# Replacements in a minibinder against an Actinomycetota phage protein

Target, a phage protein from Actinomycetota: MTAPLLEQLTAIADQEGLPIAVGLFTDSPAPATYLVATPLSDVFDVFADNRPGVEIEEVRLAVFTTGNYLTTRDRLTRGLLDADLTVTARRYVGFEADTGYHHYAIDVASHHQY

Starting design, a 64-residue minibinder: DEDDDEREALLNYLRKLFRRLIELFEEYADNGDGGDGDDGVWILEEIIRIMDRIREIFIELLEN

Backbone model:
């Protein structure tokens, strides 16, 4: 039995001491670093002919930080890989001049065989 | 057709994996130009993992 990807990501963020929310982060004032997890379109395929199949879940982890986003990126990437999750994309999205937050995106997938 | 939609989603995911793999090769080439480092080992390990995921997806496509 495999935990849903969002639950795994929440656990990883908690272990790293990184505040995380699903969909929208609403704490005020916002922390110096926080994460927003957004489920992406389901891309799984279920094998219907009595053979084992594959299920794929994908979530975008948005990193918002006033600090060094590369450090947070690398910490998260290593933690995700250590949890046997797949990083499918990483990219810098932009700087929010109004708030002073860097926005970095990490797309993460879990690969479940059953 | 429902099977076509599932196959398209799997192909779309496969495209993401190949894109990531190319990015990792580029990072390895850039970092490996002047020397060896632990970062190079990490990049190669991630490449191997991505290749393994690609292999698994191809097997699924062949069986479906």
């Amino acid at each position: 039995m495999t935990a849903p990807l969002l639950e795994q990501l929440t656990a990883i963020a908690d272990q790293e001491g990184l505040p995380i929310a699903v969909g929208l982060f609403t704490d005020s004032p916002a922390p110096a670093t926080y994460l927003v997890a957004t489920p992406l379109s389901d891309v799984f395929d279920v094998f219907a002919d009595n053979r084992p199949g594959v299920e794929i879940e994908e979530v975008r982890l948005a990193v918002f930080t006033t600090g060094n986003y590369l450090t947070t990126r690398d910490r998260l990437t290593r933690g995700l890989l250590d949890a046997d999750l797949t990083v499918t994309a990483r990219r810098y999205v932009g700087f929010e001049a109004d708030t002073g937050y860097h926005h970095y995106a990490i797309d993460v997938a879990s690969h479940h065989q059953y | 057709d429902e099977d076509d939609d599932e196959r398209e989603a799997l192909l779309n995911y496969l495209r993401k994996l190949f894109r990531r793999l190319i990015e990792l090769f580029e990072e390895y080439a850039d970092n490996g130009d002047g020397g060896d480092g632990d970062d190079g080992v990490w990049i190669l390990e991630e490449i191997i993992r991505i290749m393994d995921r690609i292999r698994e997806i191809f097997i699924e496509l062949l069986e479906n």

All structures and binding effects described here are inferred by computation, not observed in experiments.

The binder lays two helices across the target's strands and an adjoining helix. On the first, Y13 rests against target I56, T88 and A109, while K16 and E27 form salt bridges with target E58 and R90, respectively. On the second, W42, E46 and R49 gather around target L81, R53 pairs with target D84, and E56 and I57 meet target H111.

Round 1. R49F is predicted to be tolerated, and the starting design stays. Arginine donates a hydrogen bond to the backbone of target L81, whereas phenylalanine lies against target L81, D84, L85 and T86. The pose shifts and binder E56 loses target H111, so broader packing may merely offset the lost hydrogen bonds.

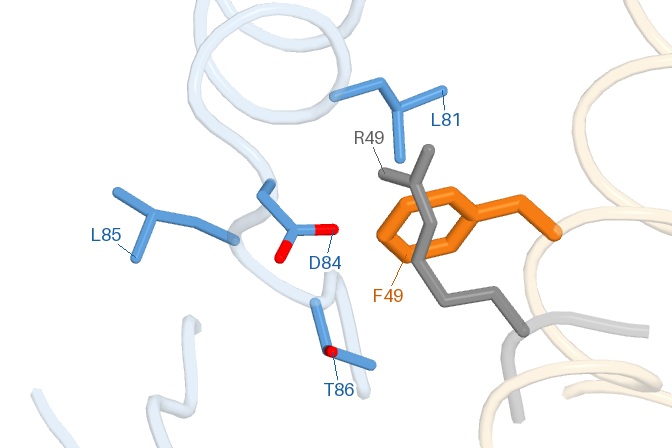
R49F is shown with the old side chain in gray, the new one in orange, and target L81, D84, L85 and T86 in blue. Each close-up shows one of several predicted models, with close polar atoms joined by dashes; the text counts only contacts that most of the models share.

Round 2. E6T+D52K comes out behind in the prediction. E6T removes a negative charge near target D45, and D52K reverses a charge with no stable target partner. The variant cannot be placed reliably on the target, so contacts do not explain the loss.

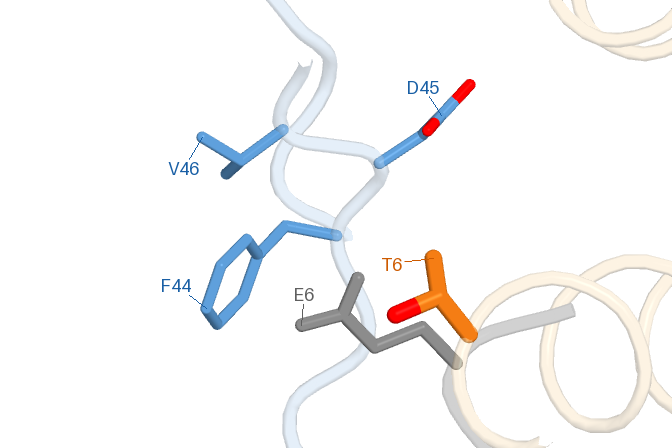
E6T is shown beside target F44, D45 and V46.

Round 3. E6H+L10K is predicted to be severely damaging. Binder L10 only grazes target I56, and a charged lysine may be poorly suited to that nonpolar neighborhood. No dependable pose emerges, however, and the histidine could also contribute.

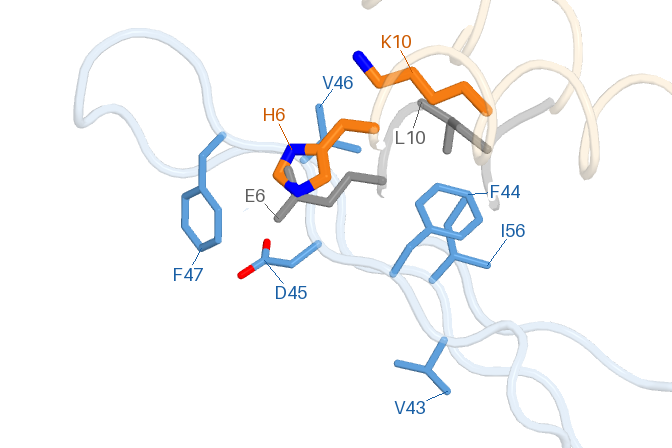
E6H and L10K appear with target V43, D45, F47 and I56.

Round 4. K16H+W42K falls behind in the prediction. The original residues supply a salt bridge to target E58 and aromatic packing against target R78 and L81. The new pose is uncertain, but a mostly neutral histidine would probably weaken the bridge, and lysine would bring positive charge toward target R78.

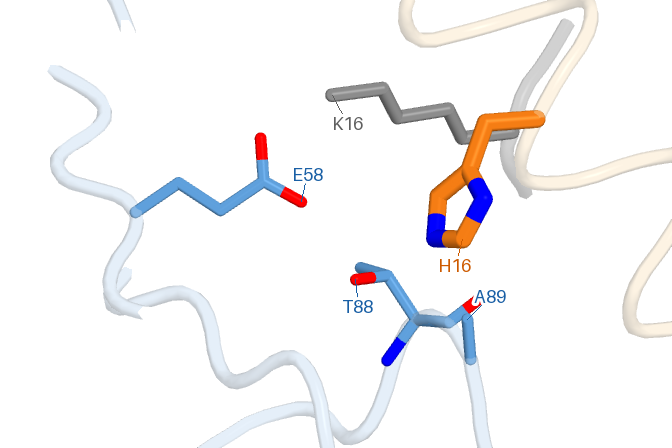
K16H is laid onto the earlier pose beside target E58, T88 and A89.

Round 5. R53K+E63M+N64P is predicted to be damaging. Binder R53 bridges to target D84 and hydrogen-bonds to target T86, while the two terminal residues make only glancing contacts. Lysine may not serve both partners as arginine's broad guanidinium group does, but with three replacements and no reliable pose, the cause remains open.

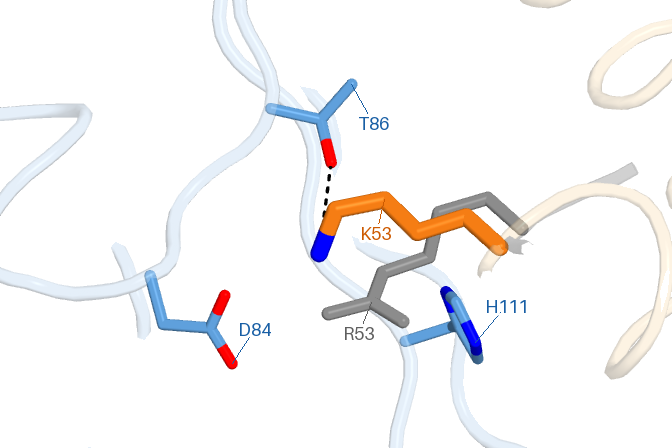
R53K is shown with target D84, T86 and H111.

Round 6. K16S+W42F+R53Y comes out far behind in the prediction. It removes the positive charges that pair with target E58 and D84 and shrinks the ring beside target L81. Losing both salt bridges is a plausible cause, although the variant's own contacts are unresolved.

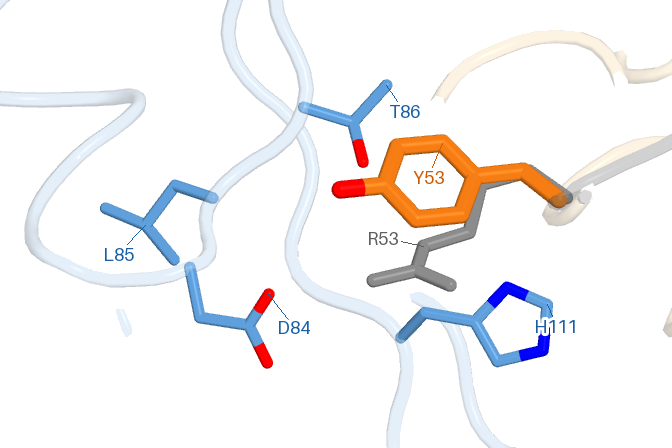
R53Y is laid onto the earlier pose near target D84, L85, T86 and H111.

Round 7. For A9L+R53K, the predicted damage is large. Leucine adds bulk where alanine fits against target V43, and lysine again replaces the arginine facing target D84. Crowding or weakened polar contacts could be responsible, but there is no trustworthy pose to distinguish them.

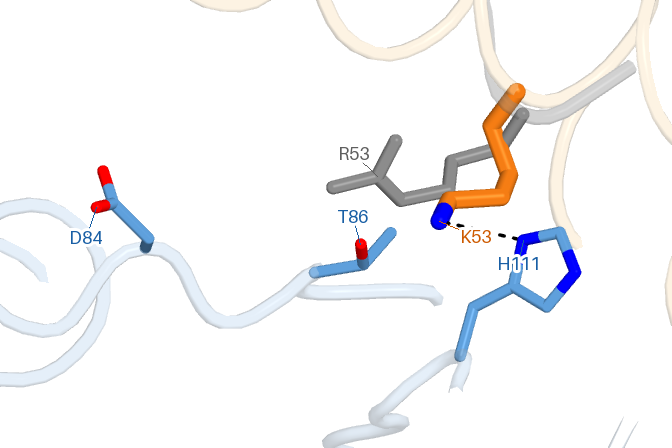
R53K appears next to target D84, T86 and H111.

Round 8. N64Q is tolerated in the prediction, with no gain, and is not kept. The terminal asparagine brushes target D45 and F47, and glutamine finds no lasting partner. This fits a conservative change at the margin of the interface.

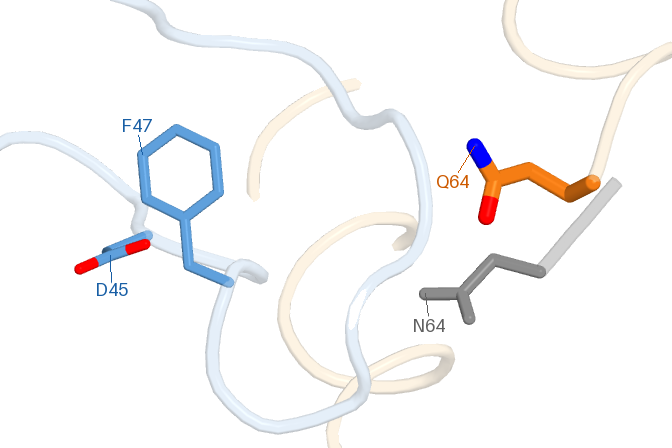
N64Q is shown near target D45 and F47.

Round 9. E6N+K16H+I50Y is predicted to be strongly damaging. It removes the acid near target D45, replaces the lysine paired with target E58, and enlarges a residue that skims target T86 and V87. The placement is uncertain. Both variants containing K16H fare poorly, though neither isolates it.

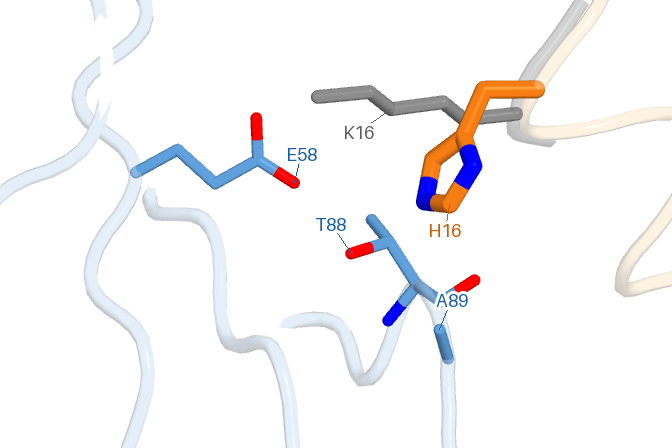
K16H is superimposed on the earlier pose with target E58, T88 and A89.

Round 10. E6A+E46G+E63D ends up behind in the prediction. Glycine removes the side chain that rests on target L81 and tends to destabilize helices. Either effect might matter, but the pose is unresolved and the other two replacements cannot be excluded.

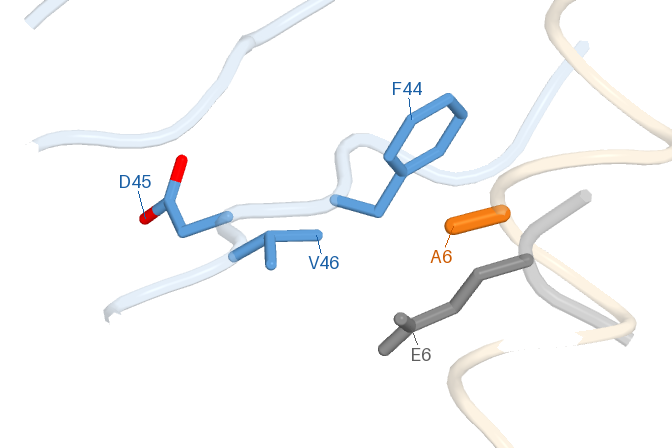
E6A is shown alongside target F44, D45 and V46.

Round 11. D39F is predicted to be damaging. The aspartate lies at the fringe of target R78, whereas phenylalanine makes no persistent contact. The replacement may give up a loose electrostatic attraction while leaving a hydrophobic ring without a partner.

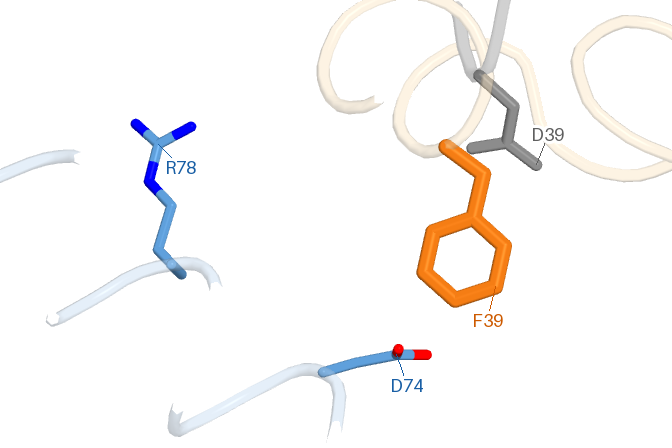
D39F appears with target D74 and R78.

Round 12. E6T+W42F+E46Q comes out ahead in the prediction and becomes the best design so far. Binder T6 hydrogen-bonds to target D45, replacing a like-charge pairing. Binder F42 retains packing against target R78 and L81 and adds target T77, while binder Q46 makes only light contact. Nearby, binder E45 gains a salt bridge to target R78. Better charge matching may explain the gain, but no single replacement earns the credit: E6T and W42F each also occur in a losing combination.

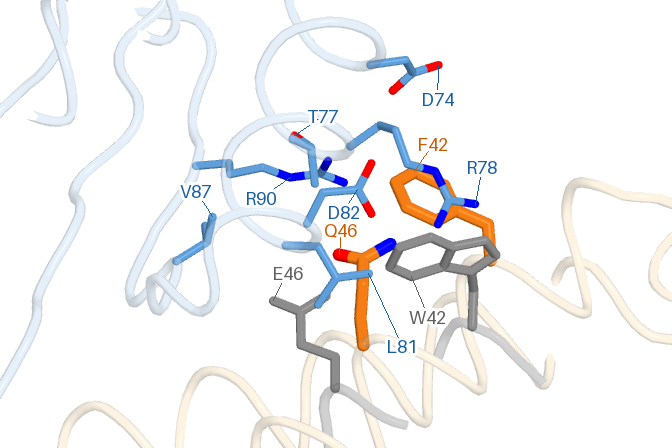
W42F and E46Q are shown among target T77, R78, L81 and R90.

Round 13. R49H, added to that design, is predicted to be advantageous and is carried forward. Here arginine bonds to the backbone of target L81 and bridges to target D84. Histidine instead nestles against target L81, D84 and T86, with hydrogen bonds to target T86 and the backbone of target L85. It seems to combine ring packing with polar bonds that the phenylalanine of round 1 cannot make.

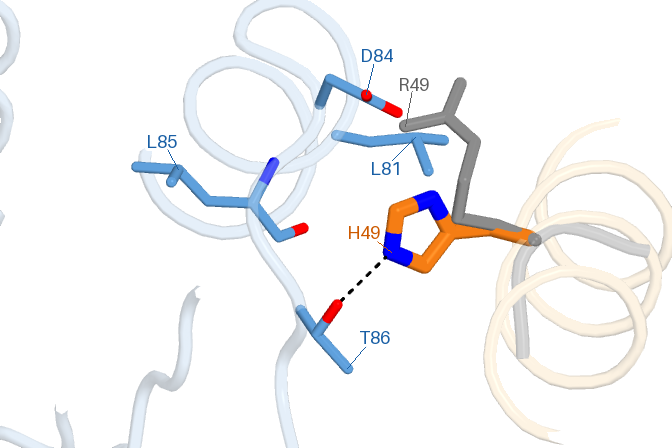
R49H is shown against target L81, D84, L85 and T86.

Round 14. With D3R+N64Q, the design moves ahead in the prediction, and both replacements are kept. Neither new residue holds a steady target contact, although binder E60 gains packing against target Q113. N64Q alone is neutral in the starting design, which hints at D3R, perhaps through a reduced net negative charge. Direct contacts do not explain the gain.

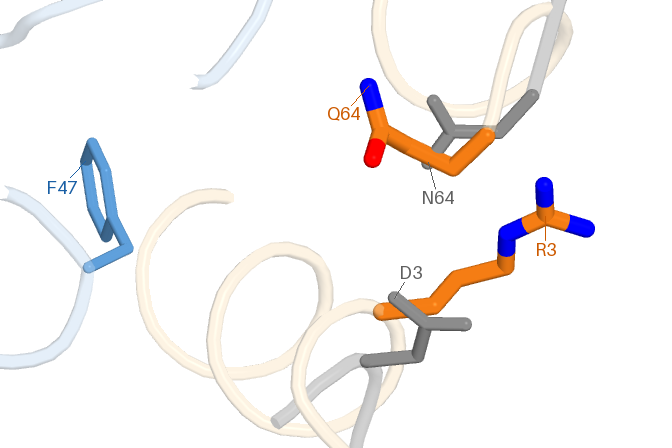
D3R and N64Q are shown with target F47.

Round 15. R20Y lands far behind the best design so far in the prediction. Locally it looks attractive: tyrosine keeps the packing against target V87, T88 and R90, adds target A89, and exchanges a like-charge approach to target R90 for a hydrogen bond. Elsewhere, binder F42 loses target L81 and binder E56 loses target H111, suggesting that the ring disturbs the seating of the second helix.

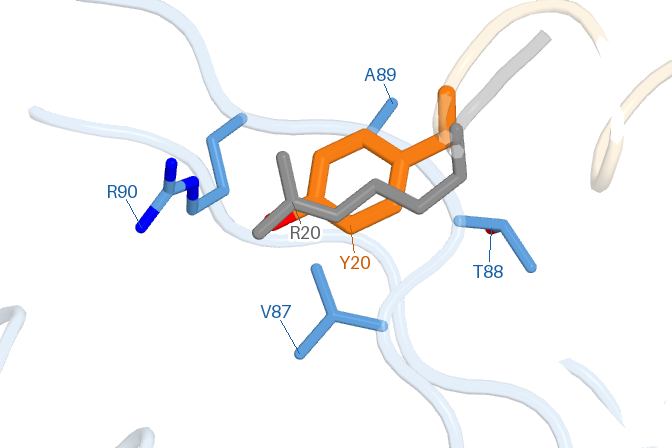
R20Y appears beside target V87, T88, A89 and R90.

Round 16. E60M is predicted to be tolerated but is not adopted. Glutamate touches target V54 and Q113 and hydrogen-bonds to the latter. Methionine keeps both neighbors and reaches target H111, so added nonpolar contact may balance the missing bond.

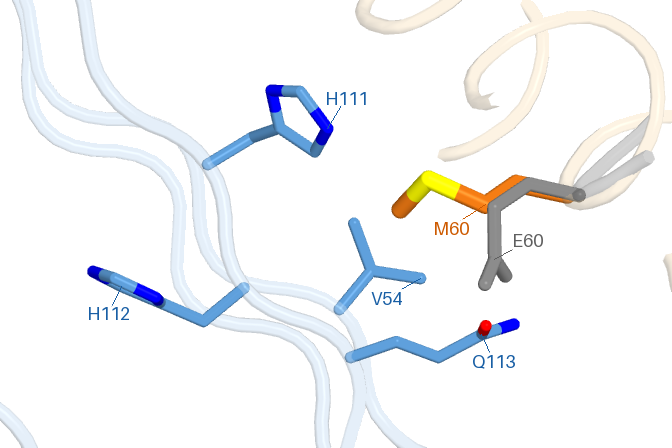
E60M is shown with target V54, H111, H112 and Q113.

The best design overall is that of round 14. It carries D3R+E6T+W42F+E46Q+R49H+N64Q and comes out far ahead of the start in the prediction, with a confidently modelled interface.

Final design: DERDDTREALLNYLRKLFRRLIELFEEYADNGDGGDGDDGVFILEQIIHIMDRIREIFIELLEQ

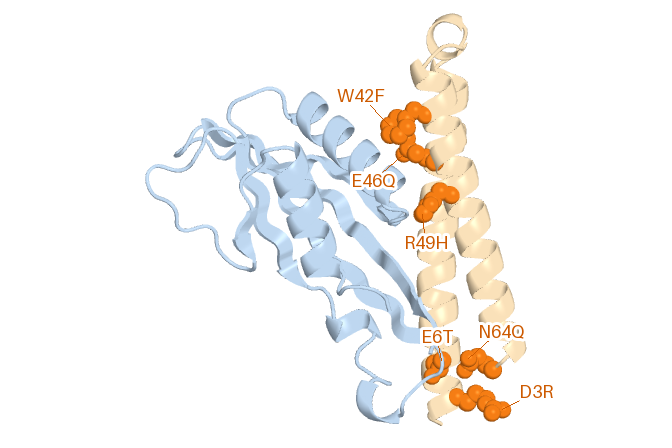
The final complex shows the target in pale blue, the binder in pale orange, and side chains that differ from the start as orange spheres.

The predictions favor a binder that combines aromatic packing with matched charges. Binder Y13 covers target I56 and A109, and binder F42 covers target T77, R78 and L81, supported by the nonpolar A9 and I57 against target F44 and H111. Binder K16 and R53 supply positive charge for target E58 and D84, while binder E27 and E45 supply negative charge for target R90 and R78. The clearest single gain comes from a compact, hydrogen-bonding ring at binder position 49. A small, neutral polar residue at position 6 is favored only in one combination, and position 60 accepts glutamate or methionine.

The predictions disfavor combinations that replace binder K16 or R53, put lysine at position 10 or 42, or put glycine at position 46, although none of these changes is tested alone. They also disfavor phenylalanine at position 39, where it finds no partner, and tyrosine at position 20, where extra local contact comes with losses elsewhere in the interface.